The target is 2-amino-4-hydroxy-6-hydroxymethyldihydropteridine pyrophosphokinase from Balneolales.

Target sequence: MAQVVVALGSNLGDRRAHLASAKAFLSTLSSTPVAASAIYETEPVGEISTRTYFNAVCSFRTDLPPFSLLEQLKMYENHHGRDAEAPRWSNRTIDLDIIDYDRMVIARQRLHVPHPEYSKRLFVLCPLQEIHPDWTDLRTGRTIDEMITVSPKIEVFKTDLNW

Starting minibinder sequence: SEEEEVEEELEEFREEVKEEAEELMEEEDDEVSQEYLKEMIDMMAKGATAAQILRLFQSILQGPKASPALKKLVKNLLSKLKKIIKKAAKAAQ

Folding the sequences together gives this model.
């Protein structure tokens, strides 16, 4: 079994409900109870977005190998899109990214773990720090405190929402 | 013993899966199916348990992007795996 960390994000519809539903899906892939961060609220991206993101991370153990896990996450994202009739501009209500797979660096054509951009994203790093305060980046050896310090600054707020 | 026979069957099954996956990889042009086949081979080489193999096969069959040839292979292999699982359950009684 592999220990994995998955980042979750939603900025459409009932964001808390979408994160809760995704956590339940991750439980079906897990051999252990899913450990979850609080939900964090992140300022809107770009001038045309008026909805904040809800972000969290989950940690669990799985028997799925890395590519099979990725495909399960993609399948969930695609099946929970808002409009299957408008694929070009379809929005997905949920984003799922693999942040860690058994403390391995994986670089294949269709599979990059950790997600290449996670170390620059406060909306991933803040919830990750909550559940793994001693986290270090596998590619650089940087601590999570160091990654947070150098990341582009955005406002990220820990919520008290149950999920 | 029955337990030794089940372990021997599972090892033979792992070799069958590797061989058939390697053969399909030579004909398969689909990149997603190639990645699944690589994972099947790797799992067999690492001595995956029947439960681990079952979860992988079910995941492949659920996936919309696995090629028809891969799904056909996995369905055939899954049928054989279920027989081994039934034998293992009887041996444990």
């Amino acid at each position: 079994m592999a220990q994995v960390v998955v980042a979750l994000g939603s900025n459409l519809g009932d964001r808390r409900a979408h994160l809760a539903s995704a956590k339940a899906f991750l439980s079906t892939l897990s051999s252990t109870p899913v450990a979850a961060s609080a939900i964090y609220e992140t300022e809107p991206v770009g001038e045309i977005s008026t909805r904040t993101y809800f972000n969290a991370v989950c940690s669990f153990r799985t028997d799925l190998p890395p590519f099979s896990l990725l495909e399960q996450l993609k399948m969930y994202e695609n099946h929970h899109g808002r409009d299957a009739e408008a694929p070009r501009w379809s929005n997905r209500t949920i984003d799922l990214d693999i942040i860690d797979y058994d403390r391995m660096v994986i670089a294949r054509q269709r599979l990059h773990v950790p997600h290449p951009e996670y170390s620059k994203r406060l909306f991933v790093l803040c919830p990750l720090q909550e559940i793994h305060p001693d986290w270090t980046d596998l590619r650089t050896g940087r601590t999570i405190d160091e990654m947070i310090t150098v990341s582009p600054k955005i406002e990220v707020f820990k919520t008290d929402l149950n999920w | 013993s029955e337990e030794e026979e089940v372990e021997e069957e599972l090892e033979e099954f792992r070799e069958e899966v590797k061989e058939e996956a390697e053969e399909l990889m030579e004909e398969e042009d689909d990149e997603v199916s190639q990645e699944y086949l690589k994972e099947m081979i790797d799992m067999m080489a690492k001595g995956a348990t029947a439960a681990q193999i079952l979860r992988l096969f079910q995941s492949i069959l659920q996936g919309p992007k696995a090629s028809p040839a891969l799904k056909k292979l996995v369905k055939n292999l899954l049928s054989k795996l279920k027989k081994i699982i039934k034998k293992a359950a009887k041996a444990a009684q």

All structures and binding outcomes here are computed predictions, and none has been measured in an experiment.

## A51R+P64D

What happens with A51R+P64D, in the binder's helix 3 and the loop after it?

The mutant ranks higher than the starting design and becomes the best design so far. A51 has no lasting contact with the target, whereas the long, positive R51 forms a salt bridge with target D63. In the loop, P64 rests against target M75, and D64 gives that up. The new salt bridge is the likelier source of the gain, though neither mutation is tested alone.

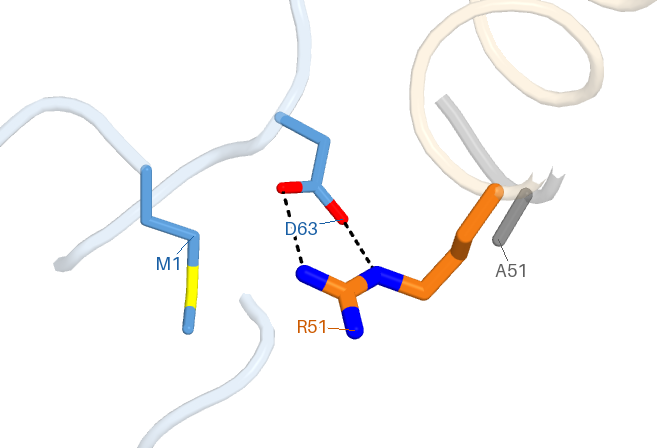
A51R with target M1 and D63, showing the old side chain in gray, the new one in orange and target residues in blue. Throughout, dashed lines are the polar contacts of just the one model drawn; some don't hold up in repeat predictions, and the text doesn't count them.

## Y36K+L54F+Q62A

How does Y36K+L54F+Q62A, spanning helices 2 and 3, compare?

It ranks far lower and is dropped. Binder Y36 lies against target F67, S68 and E71, while L54 has no steady contact and Q62 only grazes target Q72 and M75. The mutant cannot be placed reliably, so its contacts are unknown. One plausible cost is trading an aromatic ring for a charge beside the hydrophobic F67.

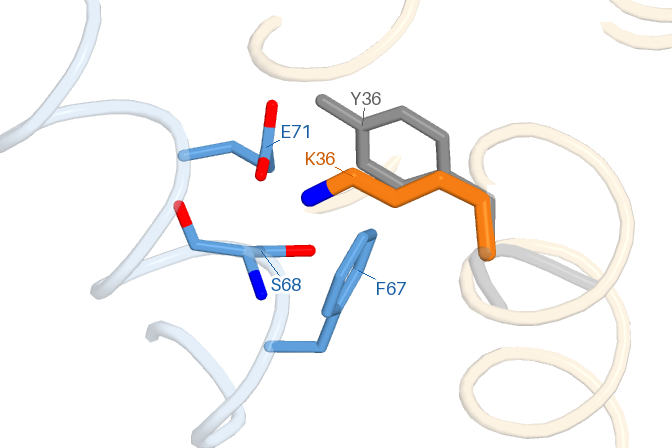
Y36K overlaid on the earlier pose, with target F67, S68 and E71.

## K75R+N76K

What does K75R+N76K do in helix 4?

The ranking stays about the same, and the mutations are not kept. Neither binder position holds a contact with the target before or after, which probably explains why the added positive charge matters so little.

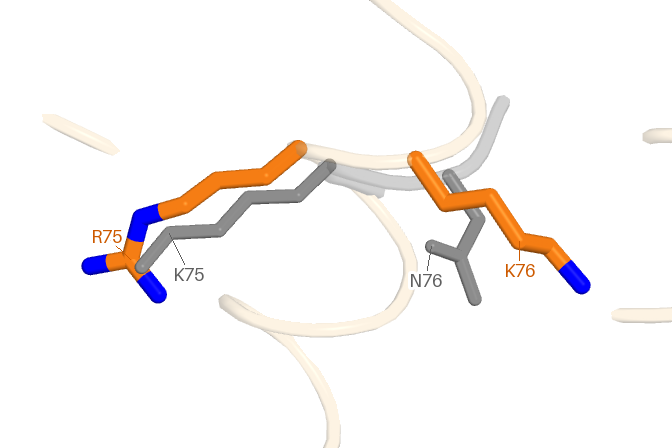
K75R+N76K, with no target residue near enough to draw.

## E35M

How does the single mutation E35M in helix 2 fare?

Predicted binding is far weaker, so the best design so far stands. Binder E35 leans on target F67 and forms a salt bridge with target R108. Methionine is hydrophobic and cannot pair with that charge, which may be why no dependable binding pose emerges.

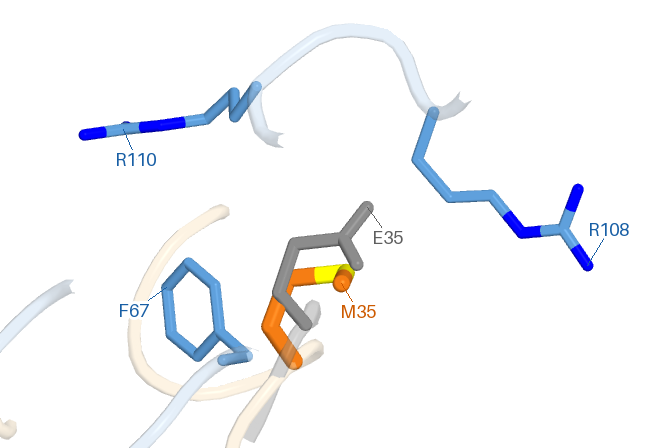
E35M with target F67, R108 and R110.

## E35M+Y36L+K38E

What about E35M+Y36L+K38E, all in helix 2?

This mutant ranks higher, and all three mutations carry forward. M35 loses the salt bridge to target R108 but packs against target F67 and R110. E38 now pairs with R108, where K38 had no stable partner. The smaller L36 keeps the tyrosine's contacts with target F67 and S68 and leaves target E71 to binder V32. Binder E31 also gains a hydrogen bond to target Q109.

Since E35M alone ranks far lower, its effect depends on its neighbors. A reasonable inference is that E38 takes over the charge pairing and frees position 35 for hydrophobic packing.

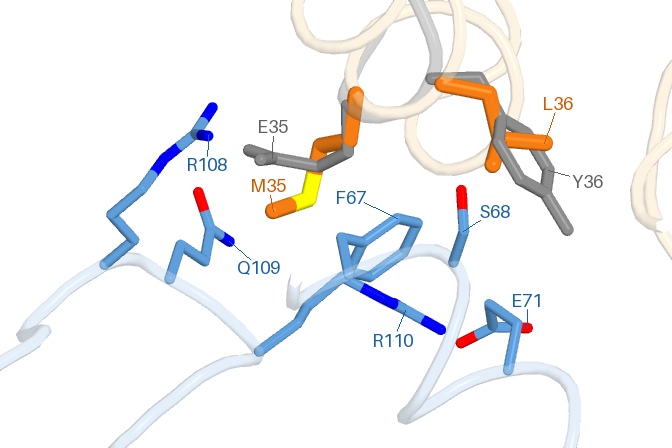
E35M and Y36L with target F67, S68, E71, R108, Q109 and R110.

## L36V+R55L+L56P

Where does L36V+R55L+L56P, in helices 2 and 3, rank?

It ranks far lower than the best design so far and is discarded. Beforehand, binder L36 touches target F67 and S68, R55 touches target D63, and L56 sits against target P65. The mutant has no trustworthy pose. Proline lacks the backbone NH that a helix uses for hydrogen bonding, making L56P a natural suspect, but the other mutations may contribute.

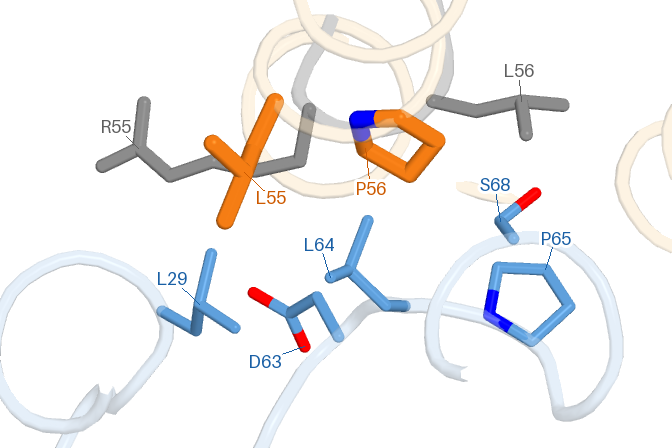
L56P and R55L with target L29, D63, L64, P65 and S68.

## E31R

What follows from reversing a charge in helix 2 with E31R?

The mutant is predicted to bind far more weakly, so E31 stays. This glutamate hydrogen-bonds to target Q109 and lies along target R110 in a salt bridge. With arginine there, the binder's placement becomes uncertain, probably because attraction to R110 turns into repulsion.

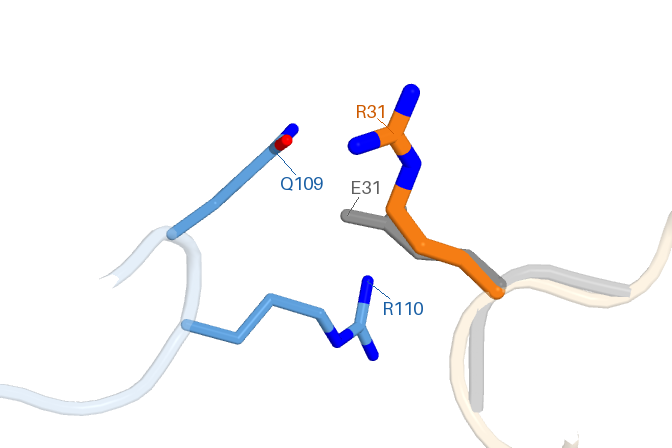
E31R overlaid on the earlier pose, with target Q109 and R110.

## E38D+R55K+Q62V

How do helices 2 and 3 respond to E38D+R55K+Q62V?

The design ranks far lower, and none of the three is kept. Binder E38 pairs with target R108, R55 rests on target D63, and Q62 brushes target Q72 and M75. E38D and R55K preserve charge but shorten reach, while valine is less suited to a helix than glutamine. Without a reliable pose or single mutants, these possible causes cannot be separated.

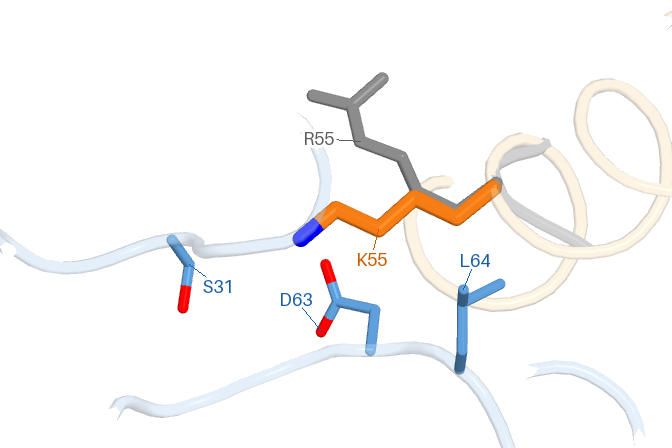
R55K overlaid on the earlier pose, with target S31, D63 and L64.

## S59K

What is the effect of S59K in helix 3?

Binding is predicted to be far weaker, and serine is retained. Binder S59 sits against target Q72 and hydrogen-bonds to it through both side chain and backbone. The mutant finds no convincing position on the target, suggesting that a long, charged lysine fits poorly where the proteins approach so closely.

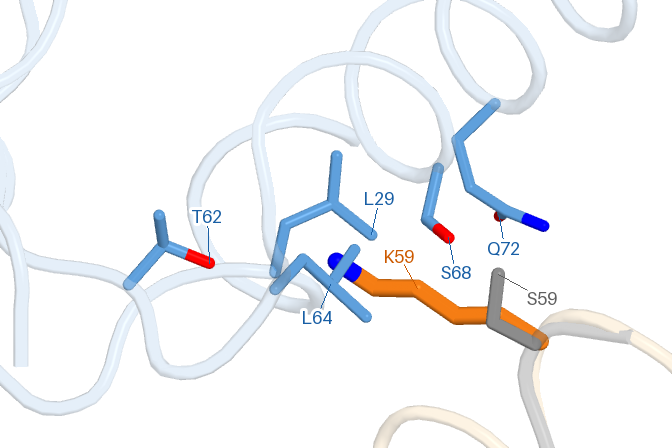
S59K overlaid on the earlier pose, with target L29, T62, L64, S68 and Q72.

## E39D

What changes with E39D, which shortens a helix 2 side chain by one carbon?

The mutant ranks far lower and is set aside. Like E39, D39 touches target P65 and F67 and hydrogen-bonds to the backbone of target F67 and S68 and to the S68 side chain. However, it loses target P66. Binder V32 and L36 also come off F67, and E31 loses its hydrogen bond to target Q109. The shorter acid may keep its bonds only by shifting helix 2 at its neighbors' expense.

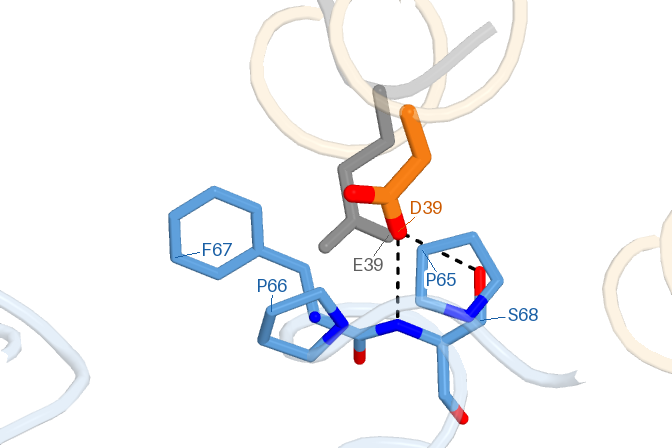
E39D with target P65, P66, F67 and S68.

## K65S

How does K65S, in the loop after helix 3, turn out?

It is predicted to bind more tightly and joins the best design so far. Binder K65 hardly meets target E71, whereas S65 hydrogen-bonds to it, although a hydrogen bond between binder S59 and target Q72 is lost. The short hydroxyl side chain seems better placed. Removing lysine may also ease repulsion, since K65 lies near target K74 in the starting design.

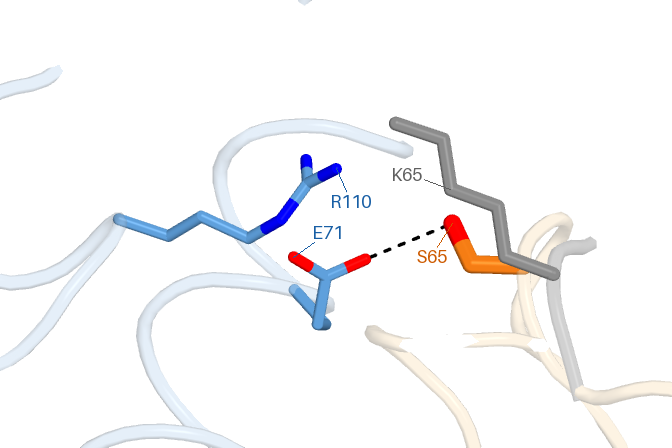
K65S with target E71 and R110.

## R55A+G63L

What comes of R55A+G63L, in helix 3 and the adjoining loop?

The mutant ranks far higher, and both mutations are kept. Binder G63 only skims target Q72 and M75, but L63 packs against both and against target E71. A55 still touches target D63, without the arginine's salt bridge. Binder S59 gains hydrogen bonds to target S68 and Q72, and binder Q62 gains one to Q72.

In exchange, M35 leaves target R108, S59 leaves target L64, and E39 loses its bond to the S68 side chain. Leucine probably helps by covering M75 and the nonpolar stems of E71 and Q72, but its effect is not isolated from R55A.

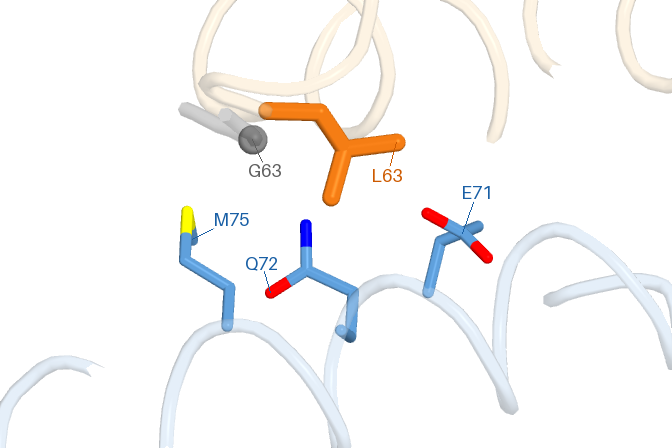
G63L with target E71, Q72 and M75.

## E39Q+A55G+S59T

How does E39Q+A55G+S59T, across helices 2 and 3, perform?

It ranks far lower and is not adopted. Binder E39 rests on target P65 and F67 and bonds to the backbone of F67 and S68. A55 touches target D63, and S59 bonds to target S68 and Q72. The mutant's pose is too uncertain to interpret. Glutamine removes a charge, glycine can loosen a helix, and threonine adds bulk, so any of them could matter.

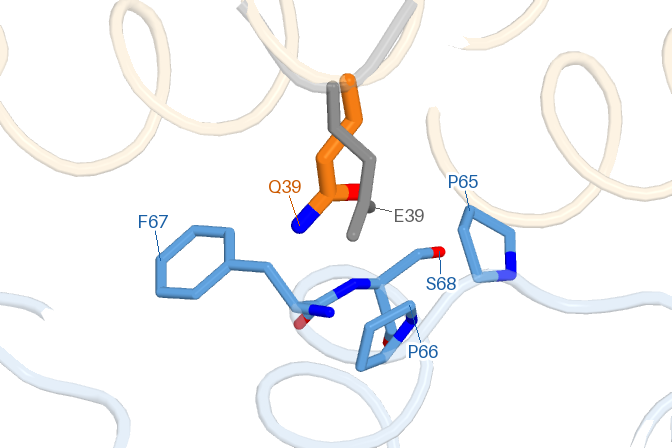
E39Q overlaid on the earlier pose, with target P65, P66, F67 and S68.

## E38R+L63E

What happens when E38R+L63E alters charges in helix 2 and the loop?

Far weaker binding is predicted, leaving the best design so far unchanged. Binder E38 pairs with target R108, and L63 covers target E71, Q72 and M75. No credible pose is found for the mutant, but each mutation could bring like charges together, R38 with R108 and E63 with E71.

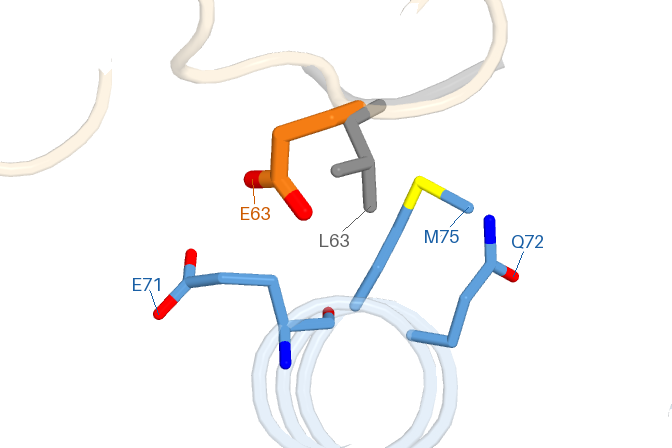
L63E overlaid on the earlier pose, with target E71, Q72 and M75.

## L36F+L63M

And L36F+L63M, which swaps leucines in helix 2 and the loop for other hydrophobic residues?

This mutant ranks lower, so both leucines remain. F36 keeps target F67 and S68 and adds E71, while M63 touches the same target residues as L63. Binder E39 regains a hydrogen bond to S68 as S59 loses one. Packing is also lost between E31 and target R110, and between V32 and target E71. The larger ring may displace its neighbors, though these mixed changes give no clear explanation.

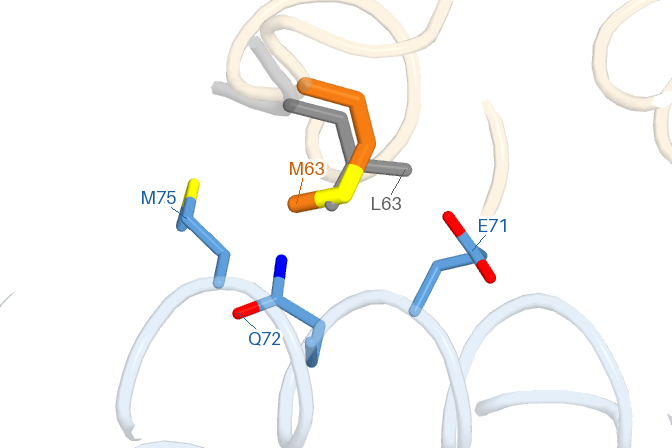
L63M with target E71, Q72 and M75.

## E39A

What does E39A do in helix 2?

It ranks far lower, and glutamate stays. Binder E39 packs against target P65 and F67 and accepts hydrogen bonds from the backbone of target F67 and S68. Alanine's methyl group cannot make those bonds, a likely reason the mutant has no well-defined pose.

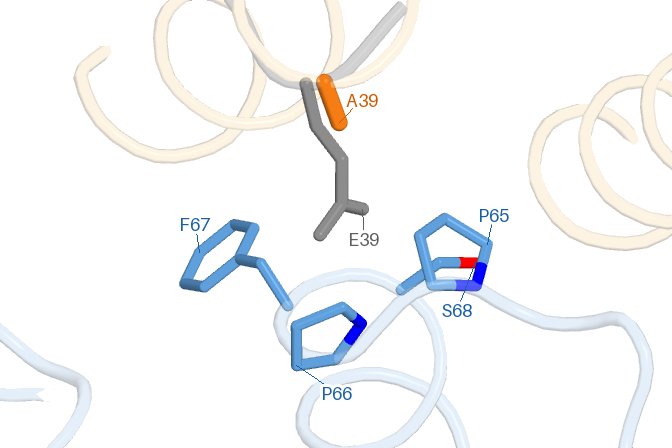
E39A overlaid on the earlier pose, with target P65, P66, F67 and S68.

## S59H

How does S59H in helix 3 compare?

It is predicted to bind far more weakly and is not kept. H59 preserves serine's hydrogen bonds to target Q72 and adds contact with target L64. It loses the bond to target S68, which binder E39 picks up. These contacts alone hardly explain so large a drop, but together with S59K the result suggests that the site favors a small residue.

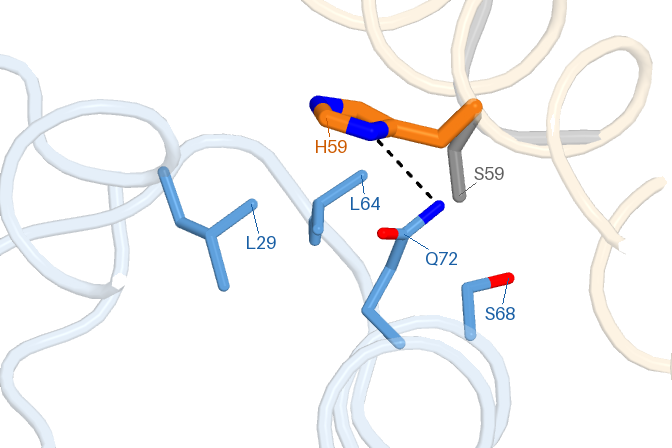
S59H with target L29, L64, S68 and Q72.

## The resulting design

Which design is best overall?

It carries E35M+Y36L+K38E+A51R+R55A+G63L+P64D+K65S, ranks far higher than the start, and has a confidently predicted interface.

Final sequence: SEEEEVEEELEEFREEVKEEAEELMEEEDDEVSQMLLEEMIDMMAKGATARQILALFQSILQLDSASPALKKLVKNLLSKLKKIIKKAAKAAQ

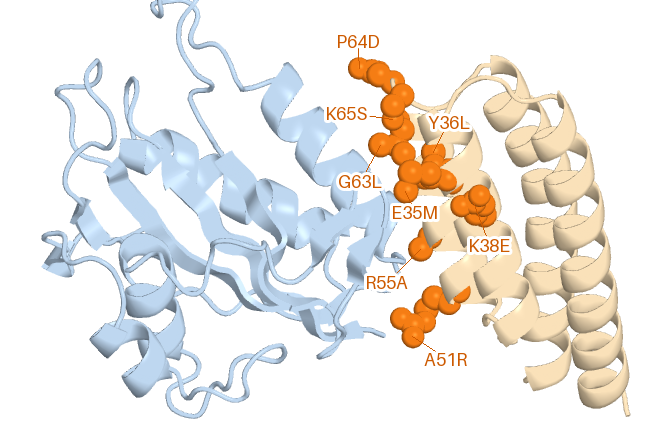
The whole final complex, with the target in pale blue, the binder in pale orange and side chains that differ from the start as orange spheres.

## The target's preferences

What does this target want from a binder?

On binder helix 2, the predictions favor hydrophobic V32, M35 and L36 around target F67, supported by glutamates. E39 bonds to the backbone of target F67 and S68, and neither aspartate nor alanine substitutes for it. E31 meets target Q109 and R110, while E38 pairs with target R108. Methionine at 35 is favored only in the company of L36 and E38.

Further along, the favored design sets M43 and L56 against target P65, offers the positive R51 to target D63, and fits the small, polar S59 against target S68 and Q72. In the loop, hydrophobic L63 covers target E71, Q72 and M75, and S65 bonds to E71. Binder D64, initially without a partner, touches M75 and hydrogen-bonds to target H79.

The predictions argue against a positive charge at binder position 31, a shorter side chain at 39, bulk at 59, and leaving target R108 without an acidic partner. Lysine at 36, arginine at 38, proline at 56 and glutamate at 63 also look unfavorable, though that evidence comes only from combined mutations.